# Minibinder design against ribosomal protein uS9c

The target is small ribosomal subunit protein uS9c from Bryopsidales.

Target sequence: MNIYIGRRKKSIARVKLLTQYKKASIVINNLEYEKYFQFNIYQIDTLLKPFEILNINNLPNLQIKVSGGGLSVQSKACQLAIARFLQTQNSSYRQLLKPKDLLKQDSRNKERRKYGLKKARKAPQFSKR

Starting binder sequence: MSEKELRELIRELIEKYKKEPNAPFSVPVKIRVLKAQLKELPKDASPEERERFAENVRRIGEQ

In silico complex, binder last:
């Protein structure tokens, strides 16, 4: 059983492929993805971007559990998790997904400030131990 | 807008998008979201519920 993880800011998404192919659907936190994102087309587009890039018309049956952050950030976390899932299904998918930043881990760059970057890297500071 | 007017708007948009030539990937997504909204809109929706659905429909049309 493989679980694929995507992280964005405070959001973490866990994607699992359901092996019983009864219907092609993406379920997020027990809701159909359209309803989970409250029919907001921007967030739904973000979620489905990996399928668009790969020209996949038949959506696999995915179960997603996502927590943390708001819906916009959560849609990106889900997107990253889906991209990681897809790249394991076909190695050639990595070539198409990599240029679109869909294989990144959670970026904490906005929260990590360069506080004291100029000061913290001065050699005298380390000599004062 | 009334519940009937909202349903008719949703149906009109679905038909418009189905007829769009050279449709980008976003068009099938818009159709799926509109169909899902049509299914979810209750017949006795309150004015507040109707406005929430209407705003989502406007957002789709503005994209």
């Amino acid at each position: 059983m493989n679980i694929y993880i995507g992280r964005r800011k405070k959001s973490i998404a866990r994607v699992k492929l359901l092996t019983q192919y009864k219907k092609a659907s993406i379920v997020i936190n027990n809701l159909e993805y359209e309803k989970y994102f409250q029919f907001n087309i921007y967030q739904i587009d973000t979620l489905l971007k990996p399928f668009e890039i790969l020209n996949i018309n038949n959506l696999p049956n995915l179960q997603i559990k996502v927590s943390g952050g708001g819906l916009s950030v959560q849609s990106k976390a889900c997107q990253l998790a889906i991209a990681r899932f897809l790249q394991t299904q076909n190695s050639s998918y990595r070539q198409l997904l990599k240029p679109k930043d869909l294989l990144k881990q959670d970026s904490r760059n906005k929260e990590r400030r360069k506080y004291g970057l100029k000061k913290a890297r001065k050699a005298p500071q380390f000599s004062k131990r | 807008m009334s519940e009937k007017e909202l349903r008719e708007l949703i149906r009109e948009l679905i038909e418009k998008y189905k007829k769009e030539p050279n449709a980008p990937f976003s068009v099938p997504v818009k159709i799926r979201v509109l169909k899902a909204q049509l299914k979810e809109l209750p017949k006795d929706a309150s004015p507040e519920e109707r406005e929430r659905f209407a705003e989502n429909v406007r957002r789709i049309g503005e994209q």

Every structure and binding outcome here is computed, not measured.

## The surroundings of target F39

Binder A36, in helix 2, rests against target E34 and F39. Is A36G bad news for binding? Yes, predicted binding suffers, and the starting design remains the running best. The variant has no reliable pose. Glycine probably costs both a useful methyl contact and some helix stability.

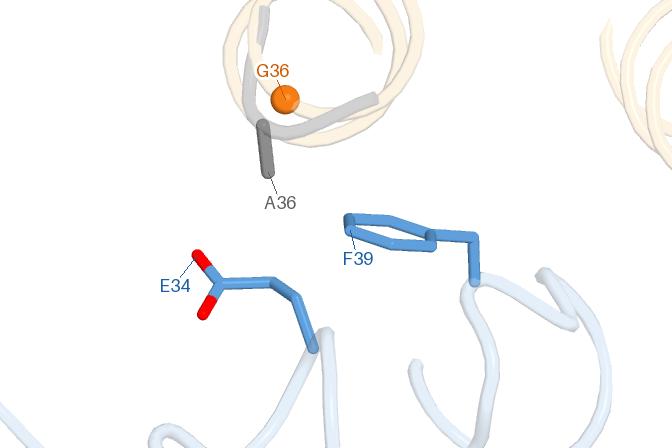
A36G beside target E34 and F39, with the old side chain gray, the new one orange and target residues blue. Here and below, any dashes link polar atoms that lie close in one sampled model; some don't hold up in repeat predictions, and the text doesn't count them.

Binder K30 grazes target I41, while binder Q37 and N56 touch target F39, with N56 also hydrogen-bonding to the backbone of target Q38. In what direction, if any, would K30R/Q37A/N56G move binding? Sharply downward, by prediction, and no clear pose emerges. Trimming two side chains around target F39 may be responsible, though the mutations cannot be separated.

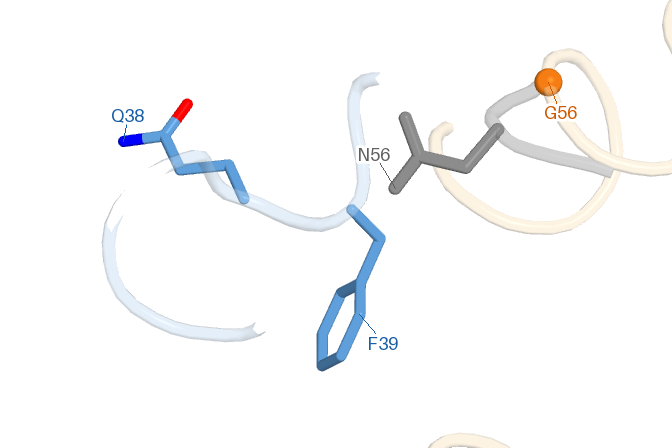
N56G near target Q38 and F39, with the variant laid onto the earlier pose.

## Target I41, Y42 and D45

Binder Q63, at the chain's end, touches target I41 and hydrogen-bonds to target D45. Would Q63F outcompete the running best? Yes, it is predicted to win by a wide margin, and it is carried forward. The ring lies against target I41, Y42 and D45, and its nonpolar face probably suits the first two.

Other contacts shift too. Binder V29 gains target I41 and D45, binder F25 loses target L48 and F51, and binder R32 moves its hydrogen bond from target Y33 to the backbone of target N57.

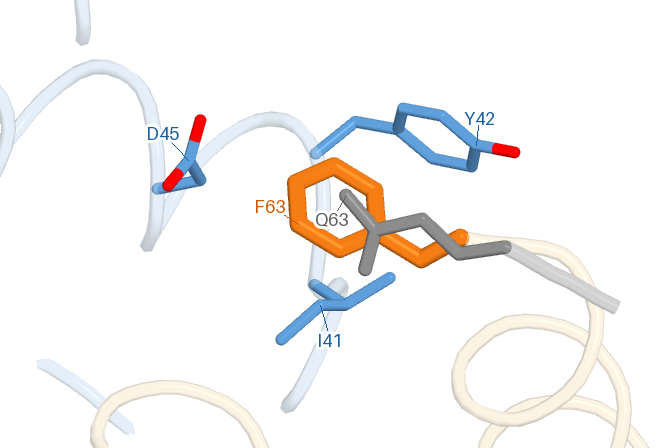
Q63F beside target I41, Y42 and D45, with the old binder laid onto the new pose.

Binder K39 has no steady partner, and binder R59, in helix 3, touches target I41 and Y42. Is K39R/R59M bad news? No, predicted binding rises, and this becomes the running best. Binder R39 forms a salt bridge with target E32, while binder M59 keeps only target Y42. Either the charge pair or an uncharged neighbor for the tyrosine could explain the gain.

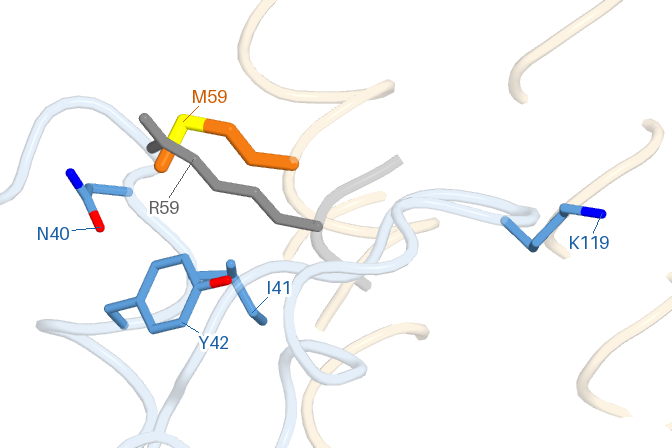
R59M with target N40, I41, Y42 and K119.

Binder V29, in helix 2, touches target I41, D45 and L48. Which way, if any, would V29M move binding? Upward in the prediction, so the mutation is kept. Methionine holds those contacts and adds target I44, suggesting that its longer, flexible chain fills this largely nonpolar surface better. Elsewhere, binder F25 regains target F51 and binder E40 packs against target K35, while binder R32 loses touch with target L59.

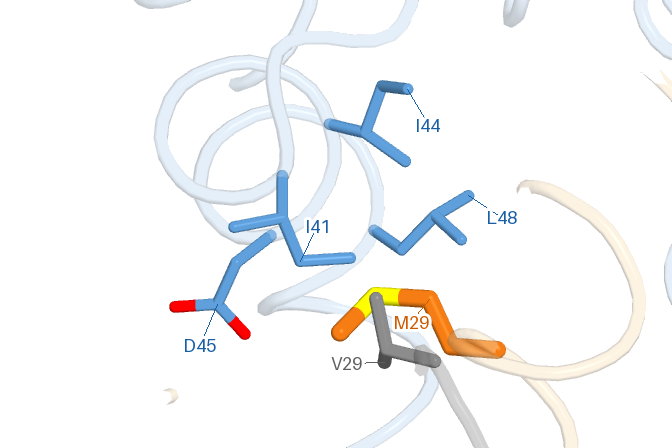
V29M among target I41, I44, D45 and L48.

## Target K35 and the wider contact face

Binder A36 touches target E34 and F39, binder E40 touches target F39 and forms a salt bridge with target K35, and binder F63 covers target I41, Y42 and D45. Would A36I/E40I/F63W outcompete the running best? No, it is expected to lose badly.

The binder adopts a different pose, with its I36 on target L48 and its I40 on target L59. Binder W63 lies along target F39, N40, I41 and Y42, hydrogen-bonding to the backbone of the first. Added bulk and the missing salt bridge may both disfavor the earlier arrangement.

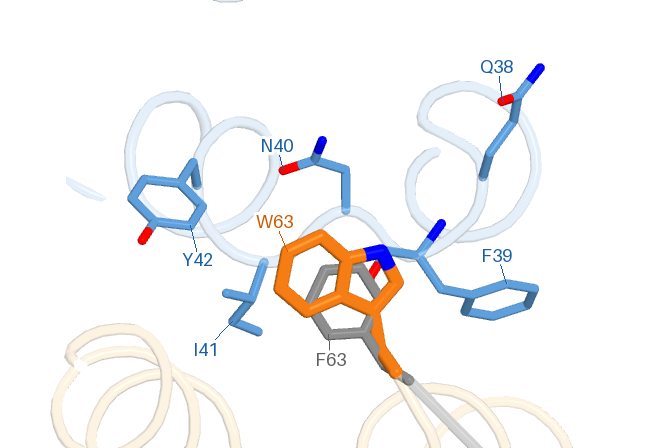
F63W near target F39, N40, I41 and Y42, with the old binder laid onto the new pose.

Is E40N, which alters only the binder's glutamate against target K35 and F39, bad news? Yes, predicted binding suffers greatly. Asparagine finds no steady target contact. Being shorter and neutral, it probably lacks both the reach and the charge to hold the lysine.

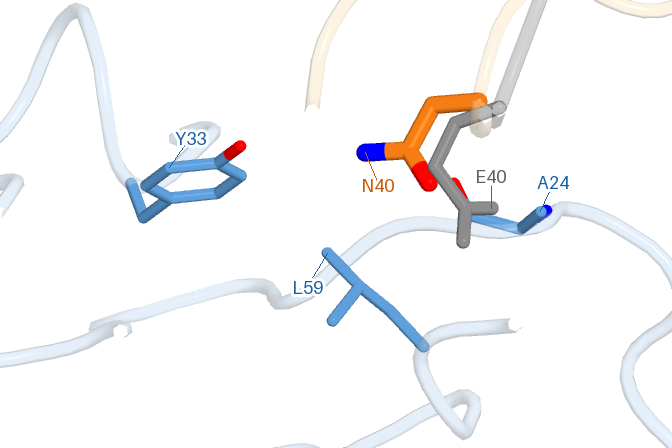
E40N with target A24, Y33 and L59, with the old binder laid onto the new pose.

Binder V33 sits among target F39, I41 and I44, binder E40 pairs with target K35, and binder M59 touches target Y42. Where would V33Y/E40A/M59F take binding? Far downward in the model, with no dependable pose. Tyrosine may crowd the valine's site, but losing the glutamate could be enough by itself.

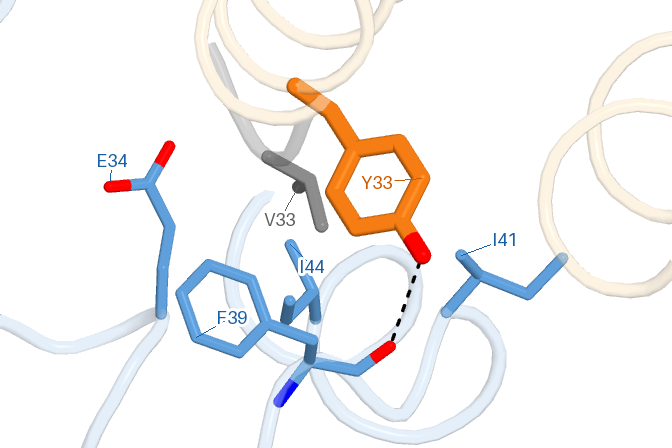
V33Y with target E34, F39, I41 and I44.

Binder A36 and Q37 both touch target F39, and the alanine also meets target E34. Could A36R/Q37F beat the running best? No, it is predicted to fall far behind, and its placement is uncertain. Two larger side chains may not fit here, even with an acidic target residue near the arginine.

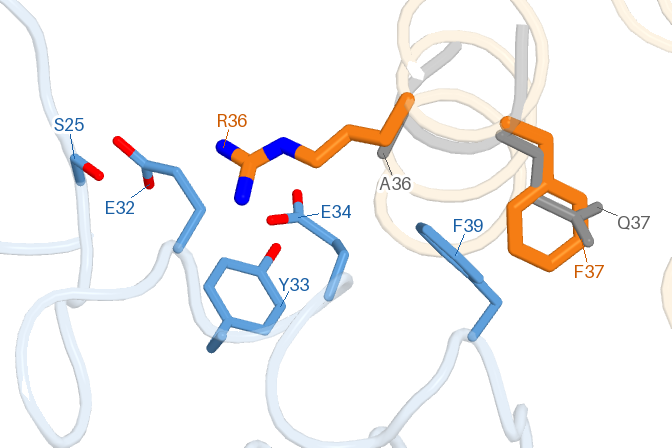
A36R/Q37F near target E32, Y33, E34 and F39, with the variant laid onto the earlier pose.

Binder E62, in helix 3, makes no lasting target contact. Is E62A bad news? No, it is neutral news: predicted binding is about the same, and the running best stays. Alanine has no steady partner either, so this side chain probably contributes little to the interface.

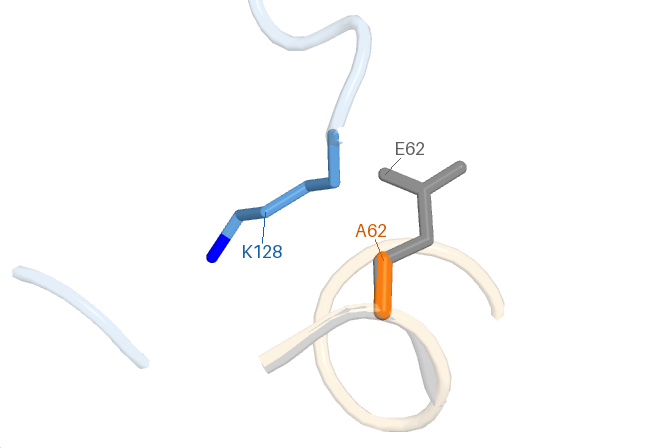
E62A with target K128.

Binder F25, in a loop, lies on target L48, F51 and E52, while binder E40 bridges to target K35. In what direction would F25L/E40Q move binding? Steeply downward, by prediction, leaving no convincing pose. Leucine offers less surface than the ring, and glutamine keeps glutamate's length without its charge. Either loss could matter.

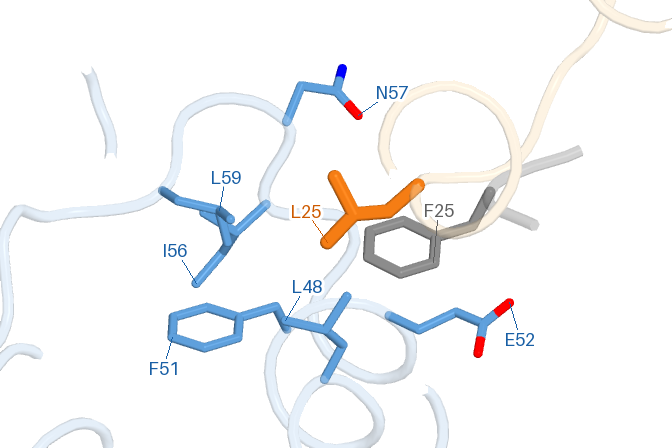
F25L near target L48, F51 and E52.

Binder F63 rests on target I41, Y42 and D45. Would F63Q, restoring the original residue, outcompete the running best? No, it is expected to lose heavily. Glutamine still touches target I41 and Y42 and hydrogen-bonds to target D45. Since the partners are the same, the ring's advantage probably lies in how well it covers them.

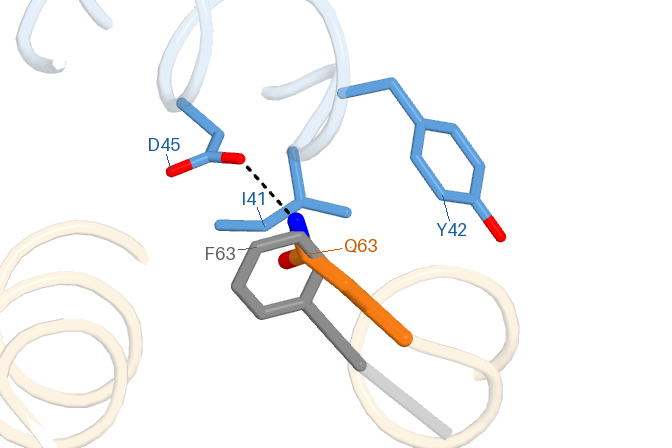
F63Q beside target I41, Y42 and D45.

Binder M29 spans target I41, I44, D45 and L48. Binder N56 meets target F39 and the backbone of target Q38, and binder F63 covers target I41, Y42 and D45. Is M29I/N56M/F63E bad news? Yes, computed binding drops steeply, and no pose is trustworthy. Isoleucine has less reach, methionine cannot replace asparagine's hydrogen bond, and glutamate may repel target D45. Their separate effects are unknown.

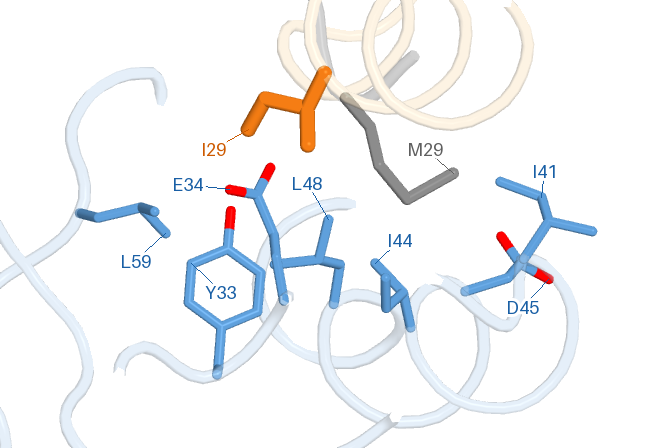
M29I near target I41, I44, D45 and L48.

## The rim of target F39

Binder Q37 leans on target F39. Which way, if any, would Q37D move binding? Far downward in the prediction, with no well-defined pose. A short, charged side chain is probably a poor cover for the aromatic ring, and aspartate also tends to weaken helices.

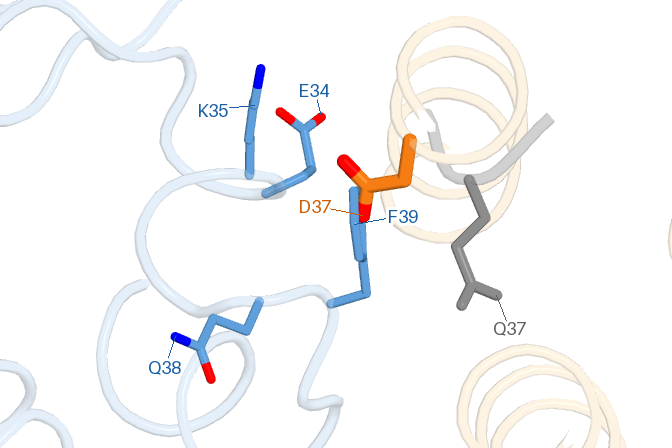
Q37D near target E34, K35, Q38 and F39, with the variant laid onto the earlier pose.

Would Q37W, replacing that same glutamine against target F39, outcompete the running best? No, it is predicted to lose by a wide margin. With no reliable pose, there are no contacts to explain why. Taken with the aspartate result, it suggests that the site prefers a flexible, neutral side chain of moderate size.

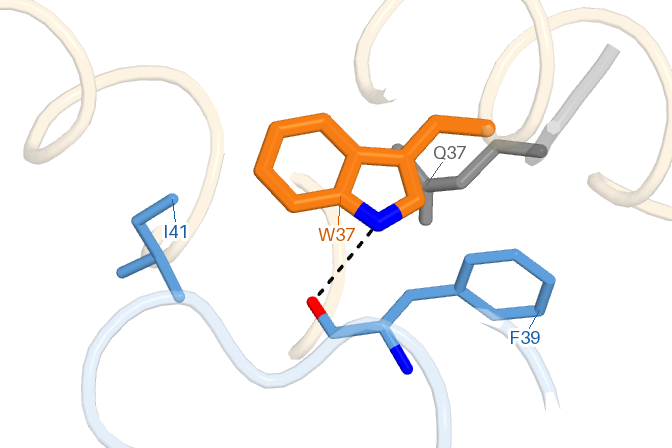
Q37W with target F39 and I41.

## Along the target surface from Y33 to E52

Binder S26 has no steady contact, and binder V33 touches target F39, I41 and I44. Binder N56 touches target F39 and hydrogen-bonds to the backbone of target Q38. Is S26K/V33I/N56S bad news? No, predicted binding improves, and all three mutations join the running best.

Binder K26 forms salt bridges with target D45 and E52, despite the like charge of nearby target K49. Binder I33 and S56 keep their predecessors' contacts, and binder K30 now packs against target I41. The new charge pairs are an appealing explanation, but no mutation is tested alone.

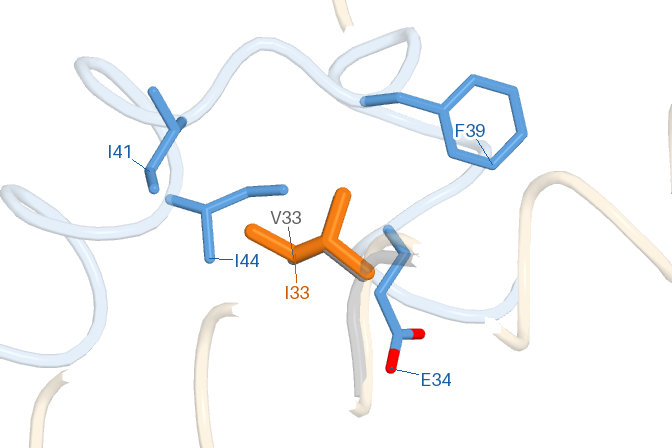
V33I with target E34, F39, I41 and I44.

Binder F25 touches target L48, F51 and E52, binder E40 pairs with target K35, and binder M59 rests on target Y42. Where would F25K/E40D/M59I take binding? Sharply downward in the model, and the pose becomes uncertain. Lysine puts charge beside nonpolar residues, aspartate may be too short for the salt bridge, and branched isoleucine may fit differently. Any of these could contribute.

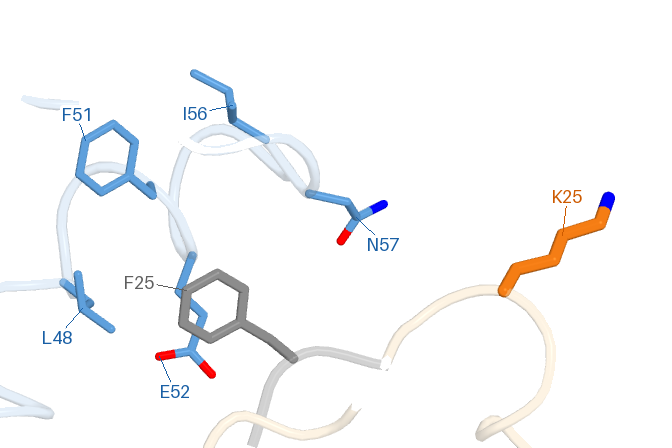
F25K near target L48, F51 and E52, with the variant laid onto the earlier pose.

Binder F63 covers target I41, Y42 and D45. Would F63W on its own beat the running best? No, it is expected to fare far worse. Tryptophan touches target I41 and D45, hydrogen-bonding to the latter, but loses target Y42.

Binder S56 gains a hydrogen bond to the backbone of target F39, and binder M59 reaches target I41. However, binder K26 loses its bridge to target D45, and binder M29 loses target I41 and I44. The larger ring seems to unsettle the neighboring packing.

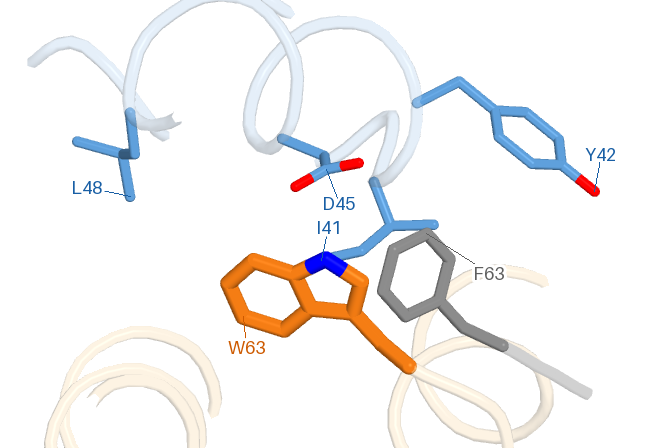
F63W with target I41, Y42, D45 and L48.

Binder P24 brushes target N57, binder K30 lies against target I41, and binder R32 hydrogen-bonds to target Y33. Is P24F/K30A/R32F bad news? Yes, predicted binding falls a long way, with no credible pose. Losing proline's loop rigidity, lysine's packing or arginine's hydrogen bond could each play a part.

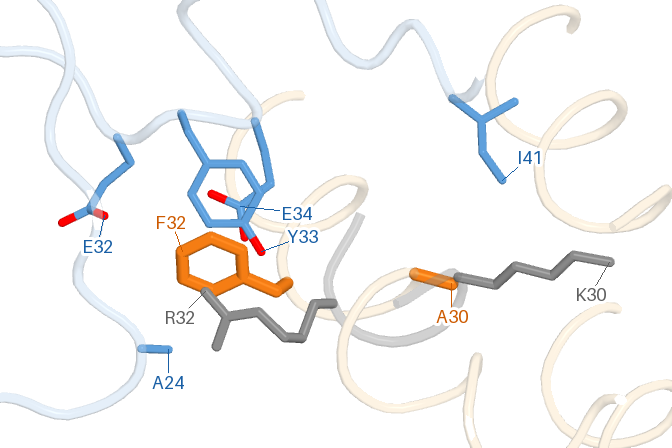
K30A/R32F near target E32, Y33, E34 and I41, with the variant laid onto the earlier pose.

## What the target wants from a binder

The best design carries S26K/V29M/V33I/K39R/N56S/R59M/Q63F. It has a confidently modelled interface and is predicted to bind far better than the start.

Final binder sequence: MSEKELRELIRELIEKYKKEPNAPFKVPMKIRILKAQLRELPKDASPEERERFAESVRMIGEF

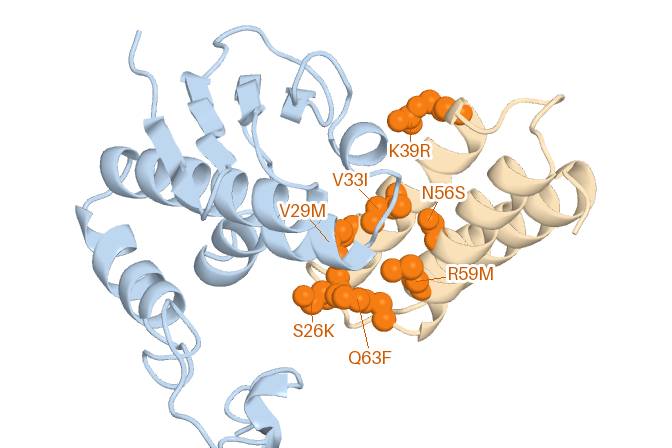
The final complex, with the target pale blue, the binder pale orange and side chains that differ from the start as orange spheres.

The predictions favor nonpolar cover for the target's helical patch of I41, Y42, I44 and L48. The best-supported choices are phenylalanine at binder position 63 and methionine at 29. Binder I33, M59 and I60 add to the cover, and binder F25 extends it to target F51.

Around target F39, they favor small alanine at binder position 36 and neutral glutamine at 37, alongside binder F53. Serine or asparagine at binder position 56 can hydrogen-bond to the backbone of target Q38.

Among polar contacts, the evidence is strongest for binder E40 pairing with target K35, since every variant replacing it fares far worse in prediction. Binder K26 against target D45 and E52, and binder R32 against target Y33, may also help. Binder R39's bridge to target E32 is less certain, as it is not a steady contact in the final model.

The predictions argue against glycine at binder position 36, aspartate or tryptophan at 37, giving up glutamate at 40, and glutamine or tryptophan at 63. They favor side chains sized to their sites over extra bulk.